Interviewer: The starting design is an antibody Fv: VH: QVQLVQSGAEVKKPGSSVKVSCKASGYTFTDYPIEWVRQAPGQGLEWMGIIFVGYGIPDYNQRFKGRVTITADESTSTAYMELSSLRSEDTAVYYCARNTIPGTQAGSLWGQGTLVTVSS VL: DIVMTQTPLSLSVTPGQPASISCRSSQSVVSSQGRTFLHWYLQKPGQSPQLLIYEASNRFSGVPDRFSGSGSGTDFTLKISRVEAEDVGVYYCMQALLIPVTFGQGTKLEIK

Its target is a bacterial cold shock domain-containing protein: MQNGTVTDFDADRGWGTIRDDVKMHEYFFHCTAIADGSRFIEVGAPCTFVLAPGHGGRFEATDVNSRVAR

This is the structural model for those sequences.
């Protein structure tokens, strides 16, 4: 489990990027990977995530959880 | 002109499958998701699922538990909803819809509806 | 699943009089960032649903200003300041915050 910050999100196409807070590397995620069943997350939101193998052998962010209570 | 045009009415027997099409025109098909909503005669609206066309990822109402498959064909700008193991309670008008206000998922462009009748 | 409960389920309104429809959700439909994912639809007889109000209070393009939406959290209201004959149909609230997207039961509006 890693800590990150959402850096981009397109709600209509359903994809975004999360930057790892330590390594500063960006990872792709799809909104269906947002763990609470919502398909929306704001740019700048602090989150936790898990890396998993994705398309083309690249890691993607999964199990995305906003750290800000709702 | 932006529109969603659905396939025609179908009559099906219990246990079979139906595949309804939704042809999009007048916009970049991959820019917006397509949602599917059904309405049984005299009843309210029931959301079935969505497809994020550009990435090709669907998301489903668990109520249908593996009976629904939503797909899209970019080359023909057409989304599909397939419902398997049909039962009489699946008799409904099936709609496809898309939002026109970015980021809202507030369906504001609707297809004309497709009546699917399931009877023995 | 978020349950959406509308009241009343049926309204009979004299033309020119106001109408009010309540929608209550079983849990908040407001995102952690403060956006309200509550929308209102009208389905006129024989037609596909049409969007009236998005995000609780914003009128969709072409919707007359006699329609207004309000509310927050779990409690929302659609108001029609002066009902006209063309307003007949079934009104639905809908939440789009959490999967599955869910609708209220509908409120049938009739002219009487």
């Amino acid at each position: 489990m890693q800590n990150g910050t959402v850096t981009d999100f397109d709600a209509d196409r359903g994809w975004g990027t999360i930057r790892d807070d330590v390594k500063m590397h960006e990872y792709f995620f799809h909104c269906t990977a947002i763990a609470d069943g919502s398909r929306f997350i704001e740019v700048g939101a602090p989150c936790t995530f898990v890396l998993a193998p994705g398309h083309g052998g690249r890691f993607e962010a999964t199990d995305v959880n906003s750290r800000v209570a709702r | 002109q932006v529109q969603l045009v659905q396939s025609g009415a179908e009559v099906k027997k219990p246990g079979s499958s139906v595949k309804v099409s939704c042809k999009a025109s007048g916009y970049t098909f991959t820019d917006y998701p397509i949602e599917w909503v059904r309405q049984a005669p005299g009843q309210g609206l029931e959301w079935m699922g969505i497809i994020f066309v550009g990435y090709g990822i669907p998301d489903y109402n668990q109520r249908f538990k593996g009976r629904v498959t939503i797909t899209a064909d970019e080359s023909t700008s057409t989304a599909y909803m397939e419902l398997s193991s049909l039962r009489s309670e699946d008799t409904a008008v099936y709609y496809c819809a898309r939002n026109t206000i970015p980021g809202t998922q507030a369906g504001s462009l609707w297809g004309q509806g497709t009546l699917v009748t399931v009877s023995s | 699943d978020i349950v959406m409960t509308q009241t009343p389920l049926s309204l009979s309104v004299t033309p020119g009089q106001p109408a009010s429809i309540s929608c209550r959700s079983s849990q908040s439909v407001v995102s952690s960032q403060g956006r309200t994912f509550l929308h209102w639809y009208l389905q006129k007889p024989g037609q596909s649903p049409q969007l009236l109000i998005y995000e609780a209070s914003n009128r969709f393009s072409g919707v007359p200003d006699r329609f207004s939406g309000s509310g927050s959290g779990t409690d929302f209201t659609l108001k029609i300041s002066r009902v006209e004959a063309e307003d007949v149909g079934v009104y639905y609230c809908m939440q789009a915050l959490l999967i599955p997207v869910t609708f209220g039961q509908g409120t049938k509006l009739e002219i009487k």

How does the antibody sit on it?

Designer: Every structure and outcome here is a computed prediction, not a measurement. Numbering is sequential along each chain, with HC and LC marking the antibody's heavy and light chains.

HC Y32, P33, N99 and G103 gather around target D12, while HC D31 forms a salt bridge with target R13. HC F52, Y55, I57 and D59 cover a patch that includes target G14, W15, F28 and H30 through T32. HC Q105 and the LC loops meet the target loop spanning G37 to E42.

Interviewer: True or false: HC P33A would boost predicted affinity.

Designer: False; it goes down. Proline rests against target D12, whereas the alanine variant has no reliable pose. The ring may supply both contact and loop rigidity. The starting design remains our baseline, the best so far.

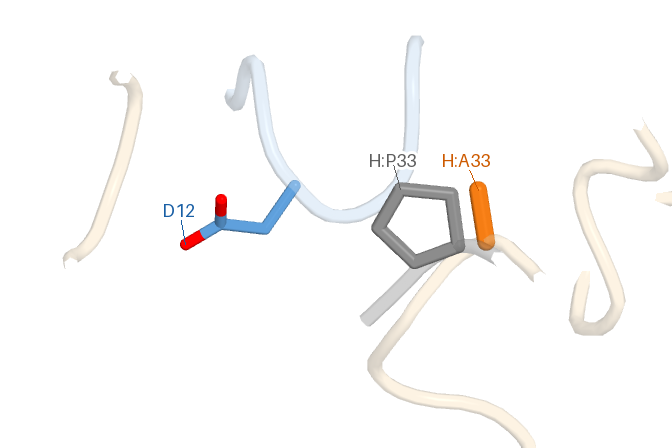
HC P33A beside target D12, with the old side chain gray, the new one orange and the target blue. In every panel, a dashed line is a polar contact in that particular model; some don't hold up in repeat predictions, and the text doesn't count them.

Interviewer: What does LC F37V do to affinity?

Designer: Nothing meaningful in the prediction, so it is not kept. Valine touches target F40 just as phenylalanine does, and LC R35 now leans on that ring too. A smaller hydrophobic side chain seems sufficient.

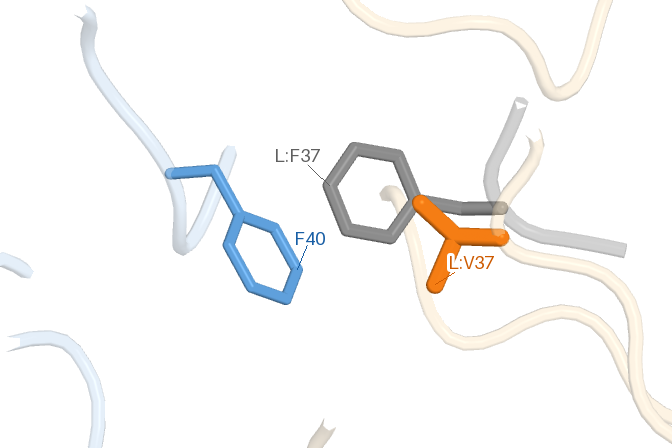
LC F37V beside target F40.

Interviewer: True or false: with HC F52Q, I57T and D59N, the antibody no longer binds as well as the baseline.

Designer: True, it is predicted to bind less well. In the baseline, HC F52 lies against target G14, H30, C31 and R39, HC I57 against target H30 and T32, and HC D59 against target T32. The variant cannot be placed with confidence. Losing hydrophobic surface may hurt, but no single mutation can be blamed.

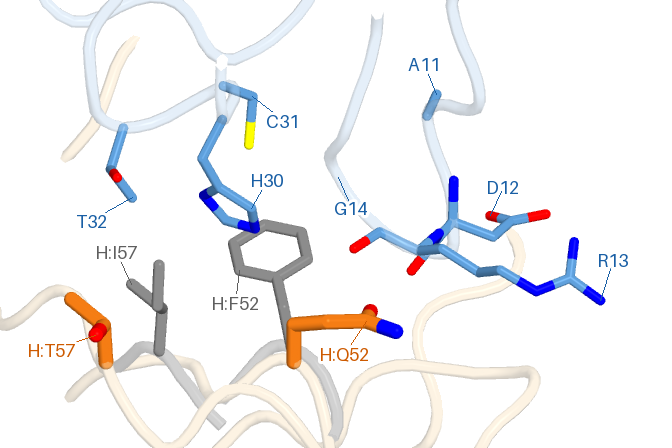
HC F52Q and I57T laid onto the earlier pose, near target A11 through G14 and H30 through T32.

Interviewer: Would HC F52Y boost affinity?

Designer: Yes, predicted affinity goes up, and this becomes the baseline. Tyrosine keeps the contacts with target G14, H30 and C31 and exchanges target R39 for T32, while LC S32 loses touch with target R70. An aromatic ring with a polar tip may suit this partly polar patch, though no new hydrogen bond appears.

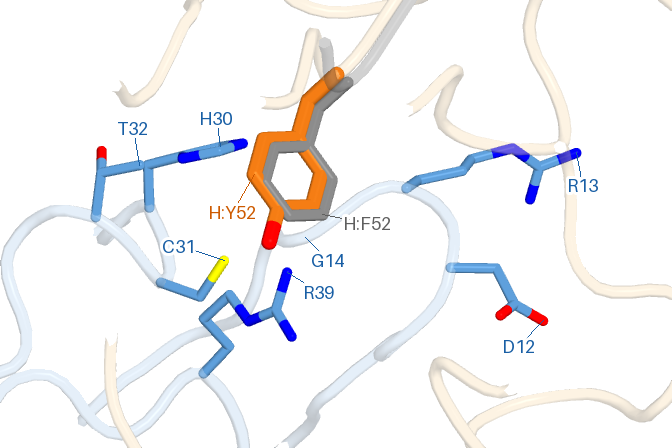
HC F52Y among target G14, H30, C31, T32 and R39.

Interviewer: What do HC Y52T and D59K do to affinity?

Designer: They lower it sharply in the prediction, leaving no dependable pose. Threonine probably cannot span target G14 and H30 through T32 as tyrosine does, and lysine reverses the charge beside target T32. Either could be responsible, and neither is kept.

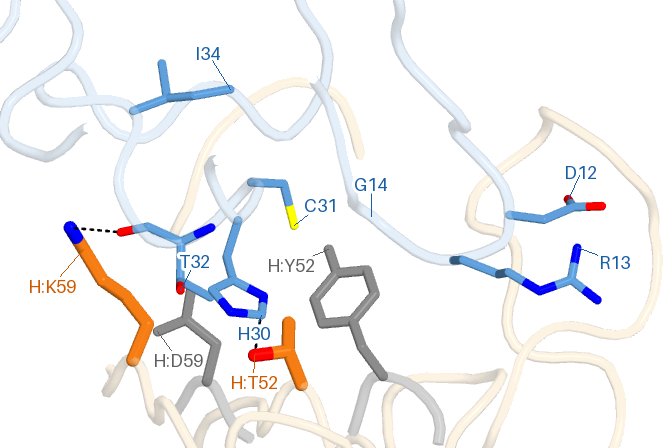
HC Y52T and D59K near target G14, H30, C31 and T32.

Interviewer: True or false: with HC Y52F, I57K and Q105G, binding falls below the baseline.

Designer: False; modelled binding is about as good, and the baseline stands. Phenylalanine covers the same patch plus target R13, while lysine keeps target T32 but loses H30. Glycine gives up glutamine's hydrogen bond to target R39, whose backbone now bonds with that of LC L97. Gains and losses may cancel.

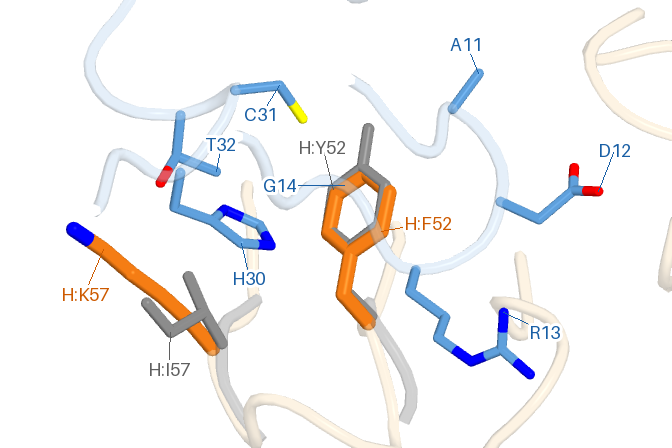
HC Y52F and I57K near target R13, G14 and H30 through T32.

Interviewer: True or false: LC G34W would boost affinity.

Designer: False; predicted affinity stays level, so glycine stays. Neither residue makes a lasting contact with the target, so the large ring apparently has nothing to grip.

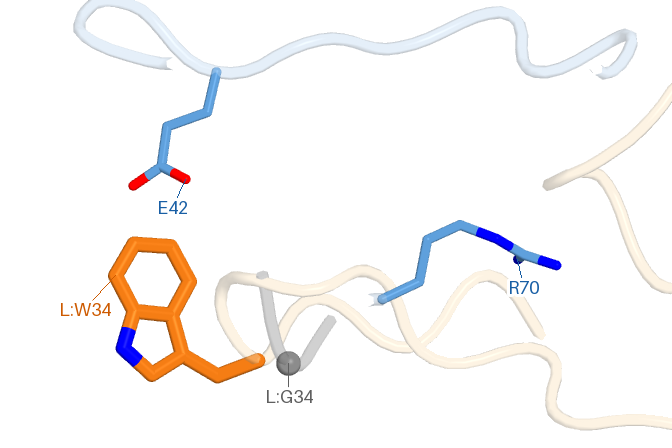
LC G34W with target E42 and R70.

Interviewer: What does HC G103Y do to affinity?

Designer: Computed affinity holds steady, and the mutation is left behind. The backbone hydrogen bond to target D12 survives, and tyrosine adds packing against target D10, A11 and D12. This acidic loop may offer little reward for an aromatic ring.

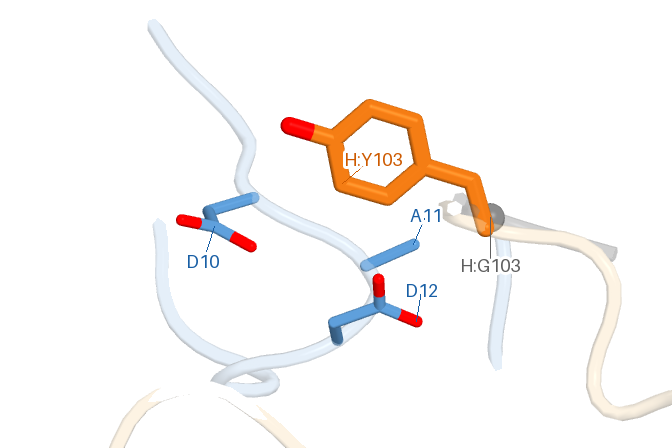
HC G103Y beside target D10, A11 and D12.

Interviewer: True or false: with LC L97Q, the antibody no longer binds as well as the baseline.

Designer: False; it is predicted to bind better and becomes the new baseline. Both leucine and glutamine only graze target G37, S38 and R39, so their own contacts don't explain it. Elsewhere, target R39 loses its hydrogen bond with HC Q105 and gains a salt bridge with HC D59, suggesting an indirect benefit.

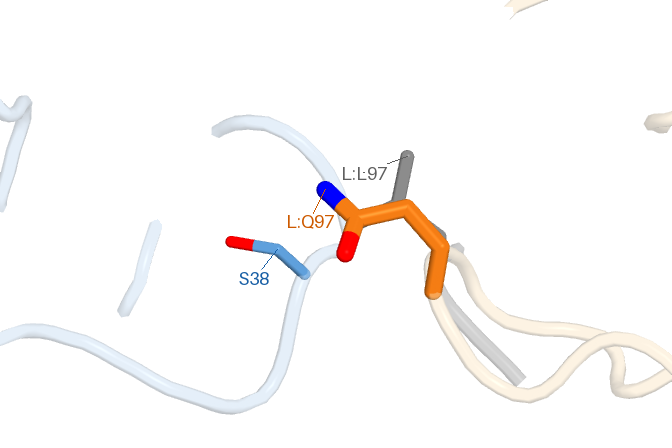
LC L97Q beside target S38.

Interviewer: Would HC D31S and P58L together boost affinity?

Designer: No, predicted affinity drops steeply, and the pose becomes uncertain. Serine lacks the charge for aspartate's salt bridge with target R13. HC P58 hardly reaches target T32, but it may shape its own loop. The two effects can't be separated, and both mutations are dropped.

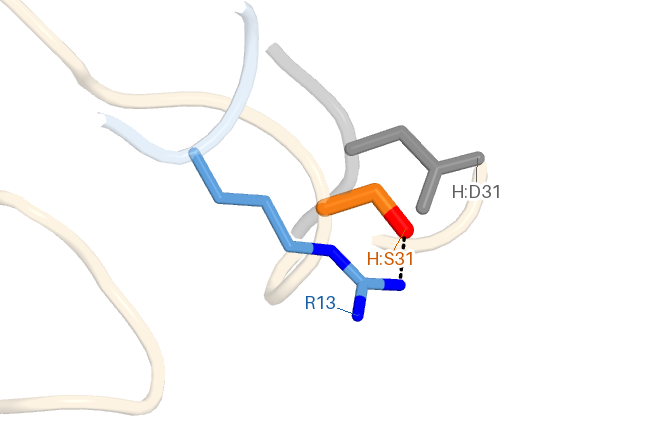
HC D31S beside target R13.

Interviewer: What do HC P33H, HC P102R and LC L98S do to affinity?

Designer: They are predicted to lower it greatly, so the baseline holds. There, HC P33 presses on target D12, HC P102 just brushes it, and LC L98 covers target G37 and S38. The variant has no trustworthy pose. Replacing two prolines with bulky residues could disturb the loops around target D12, and serine could forfeit leucine's packing.

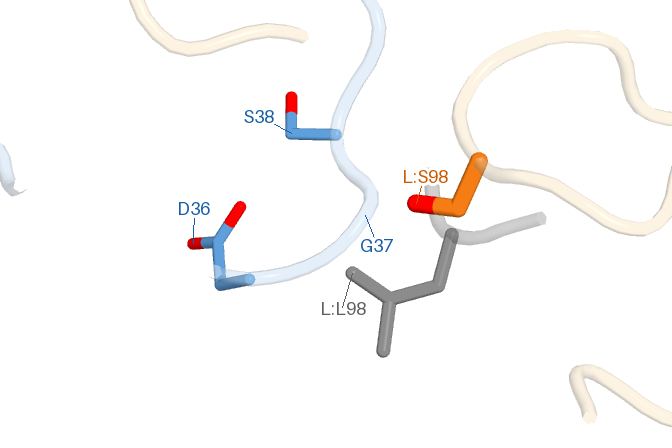
LC L98S near target D36, G37 and S38.

Interviewer: True or false: with HC G54A and LC A96S, binding falls short of the baseline.

Designer: False; modelled binding improves, and both carry forward. HC G54 only skims target W15, whereas alanine settles against target R13. LC position 96 has no stable target contact either way. HC Q105 gains a hydrogen bond to the target R39 backbone, and HC Y55 loses one to target E60. The added methyl may fill a small gap, but neither mutation is tested alone.

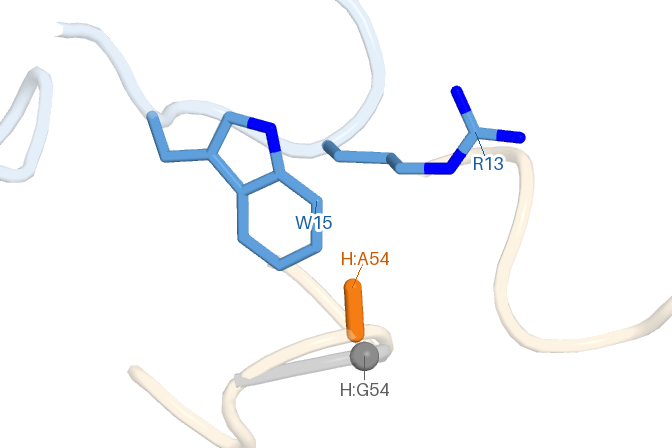
HC G54A near target R13 and W15.

Interviewer: True or false: HC Y52W, HC Q105G and LC Q33K would boost affinity.

Designer: True, predicted affinity rises, and all three enter the baseline. Tryptophan retains tyrosine's packing on target R13, G14 and H30 through T32, and adds a hydrogen bond to the target A11 backbone, plausibly through its ring NH. Lysine stays against target E42 and adds a hydrogen bond to the target V43 backbone.

Glycine gives up the bond to the target R39 backbone, and that arginine switches its salt bridge from HC D59 to HC E35, perhaps using the freed space. LC Q27 and S31 gain hydrogen bonds to target R70 and E42 respectively, while some packing on target T32 and F40 disappears. The credit belongs to the combination.

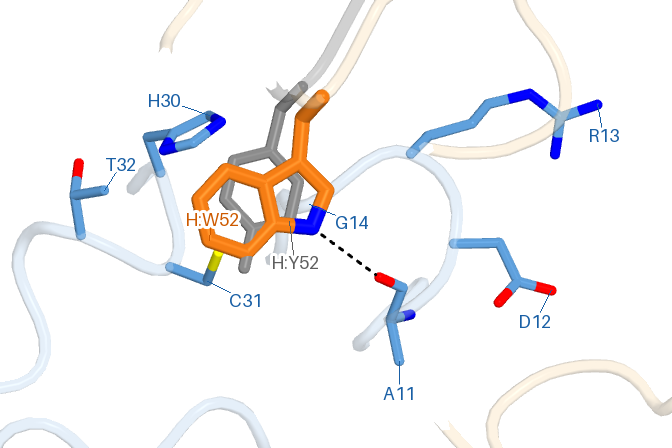
HC Y52W among target A11 through G14 and H30 through T32.

Interviewer: What does LC L98K do to affinity?

Designer: No meaningful change is predicted, so leucine stays. Lysine preserves the contacts with target G37 and S38 and adds a salt bridge to target D36. However, LC Q27, S32 and Q97 lose their hydrogen bonds with target R70, which may offset the gain.

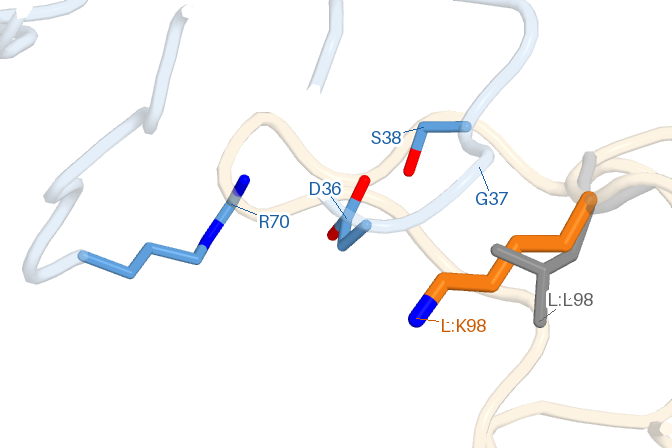
LC L98K with target D36, G37, S38 and R70.

Interviewer: True or false: with HC Y55L, the antibody no longer binds as well as the baseline.

Designer: False; it is expected to bind about as well, and the baseline is unchanged. Tyrosine lies against target W15 and F28, and leucine against target F28 and H30. Hydrophobic bulk seems to serve here with or without a ring.

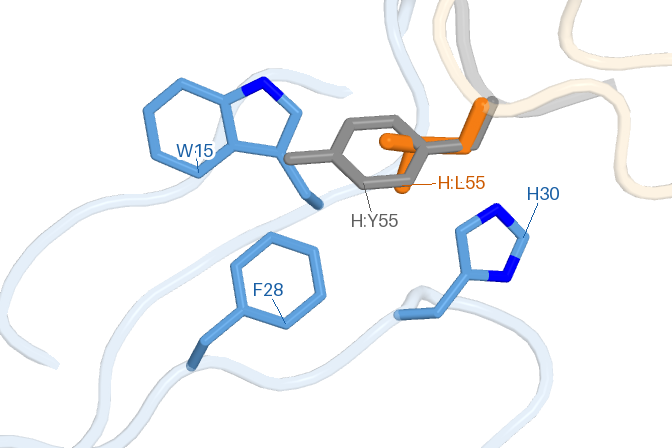
HC Y55L beside target W15, F28 and H30.

Interviewer: Which design comes out best overall?

Designer: The one carrying HC F52W, G54A and Q105G with LC Q33K, A96S and L97Q. It is predicted to bind far better than the start, with a confidently modelled interface.

Its sequence is: VH: QVQLVQSGAEVKKPGSSVKVSCKASGYTFTDYPIEWVRQAPGQGLEWMGIIWVAYGIPDYNQRFKGRVTITADESTSTAYMELSSLRSEDTAVYYCARNTIPGTGAGSLWGQGTLVTVSS VL: DIVMTQTPLSLSVTPGQPASISCRSSQSVVSSKGRTFLHWYLQKPGQSPQLLIYEASNRFSGVPDRFSGSGSGTDFTLKISRVEAEDVGVYYCMQSQLIPVTFGQGTKLEIK

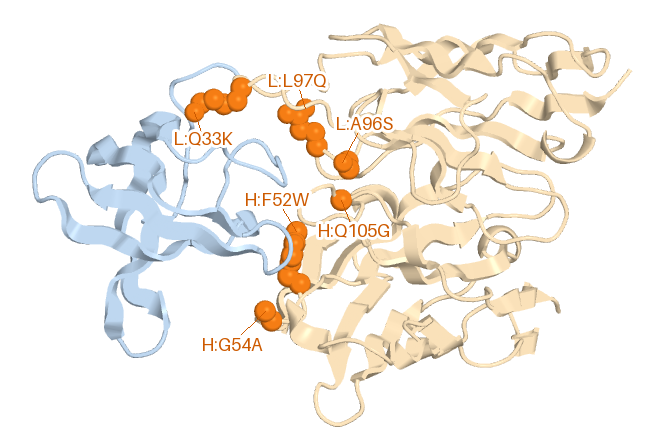
The whole final complex, with the target pale blue, the antibody pale orange and side chains that differ from the start as orange spheres.

Interviewer: What does this target want from a binder?

Designer: The predictions favor an aromatic residue at HC 52, covering target G14 and H30 through T32. Tyrosine beats phenylalanine directly, and tryptophan belongs to the best combination. Around target D12 and R13, they favor keeping HC P33, the acidic HC D31 and the hydrogen bonds from HC N99 and the HC 103 backbone, with alanine at HC 54 alongside.

Target R39 finds an acidic partner in the better designs, finally HC E35, with glycine at HC 105. Glutamine is preferred over leucine at LC 97, and polar LC Q27, S31 and K33 engage target R70, E42 and V43. LC 37 and HC 55 accept smaller hydrophobic residues, and LC 98 accepts lysine.

The predictions argue against replacing HC P33. They also disfavor small polar residues at HC 52 and removing HC D31, D59, P58 or P102, although that evidence comes only from combined mutations. Extra aromatic bulk at LC 34 or HC 103 brings no predicted gain.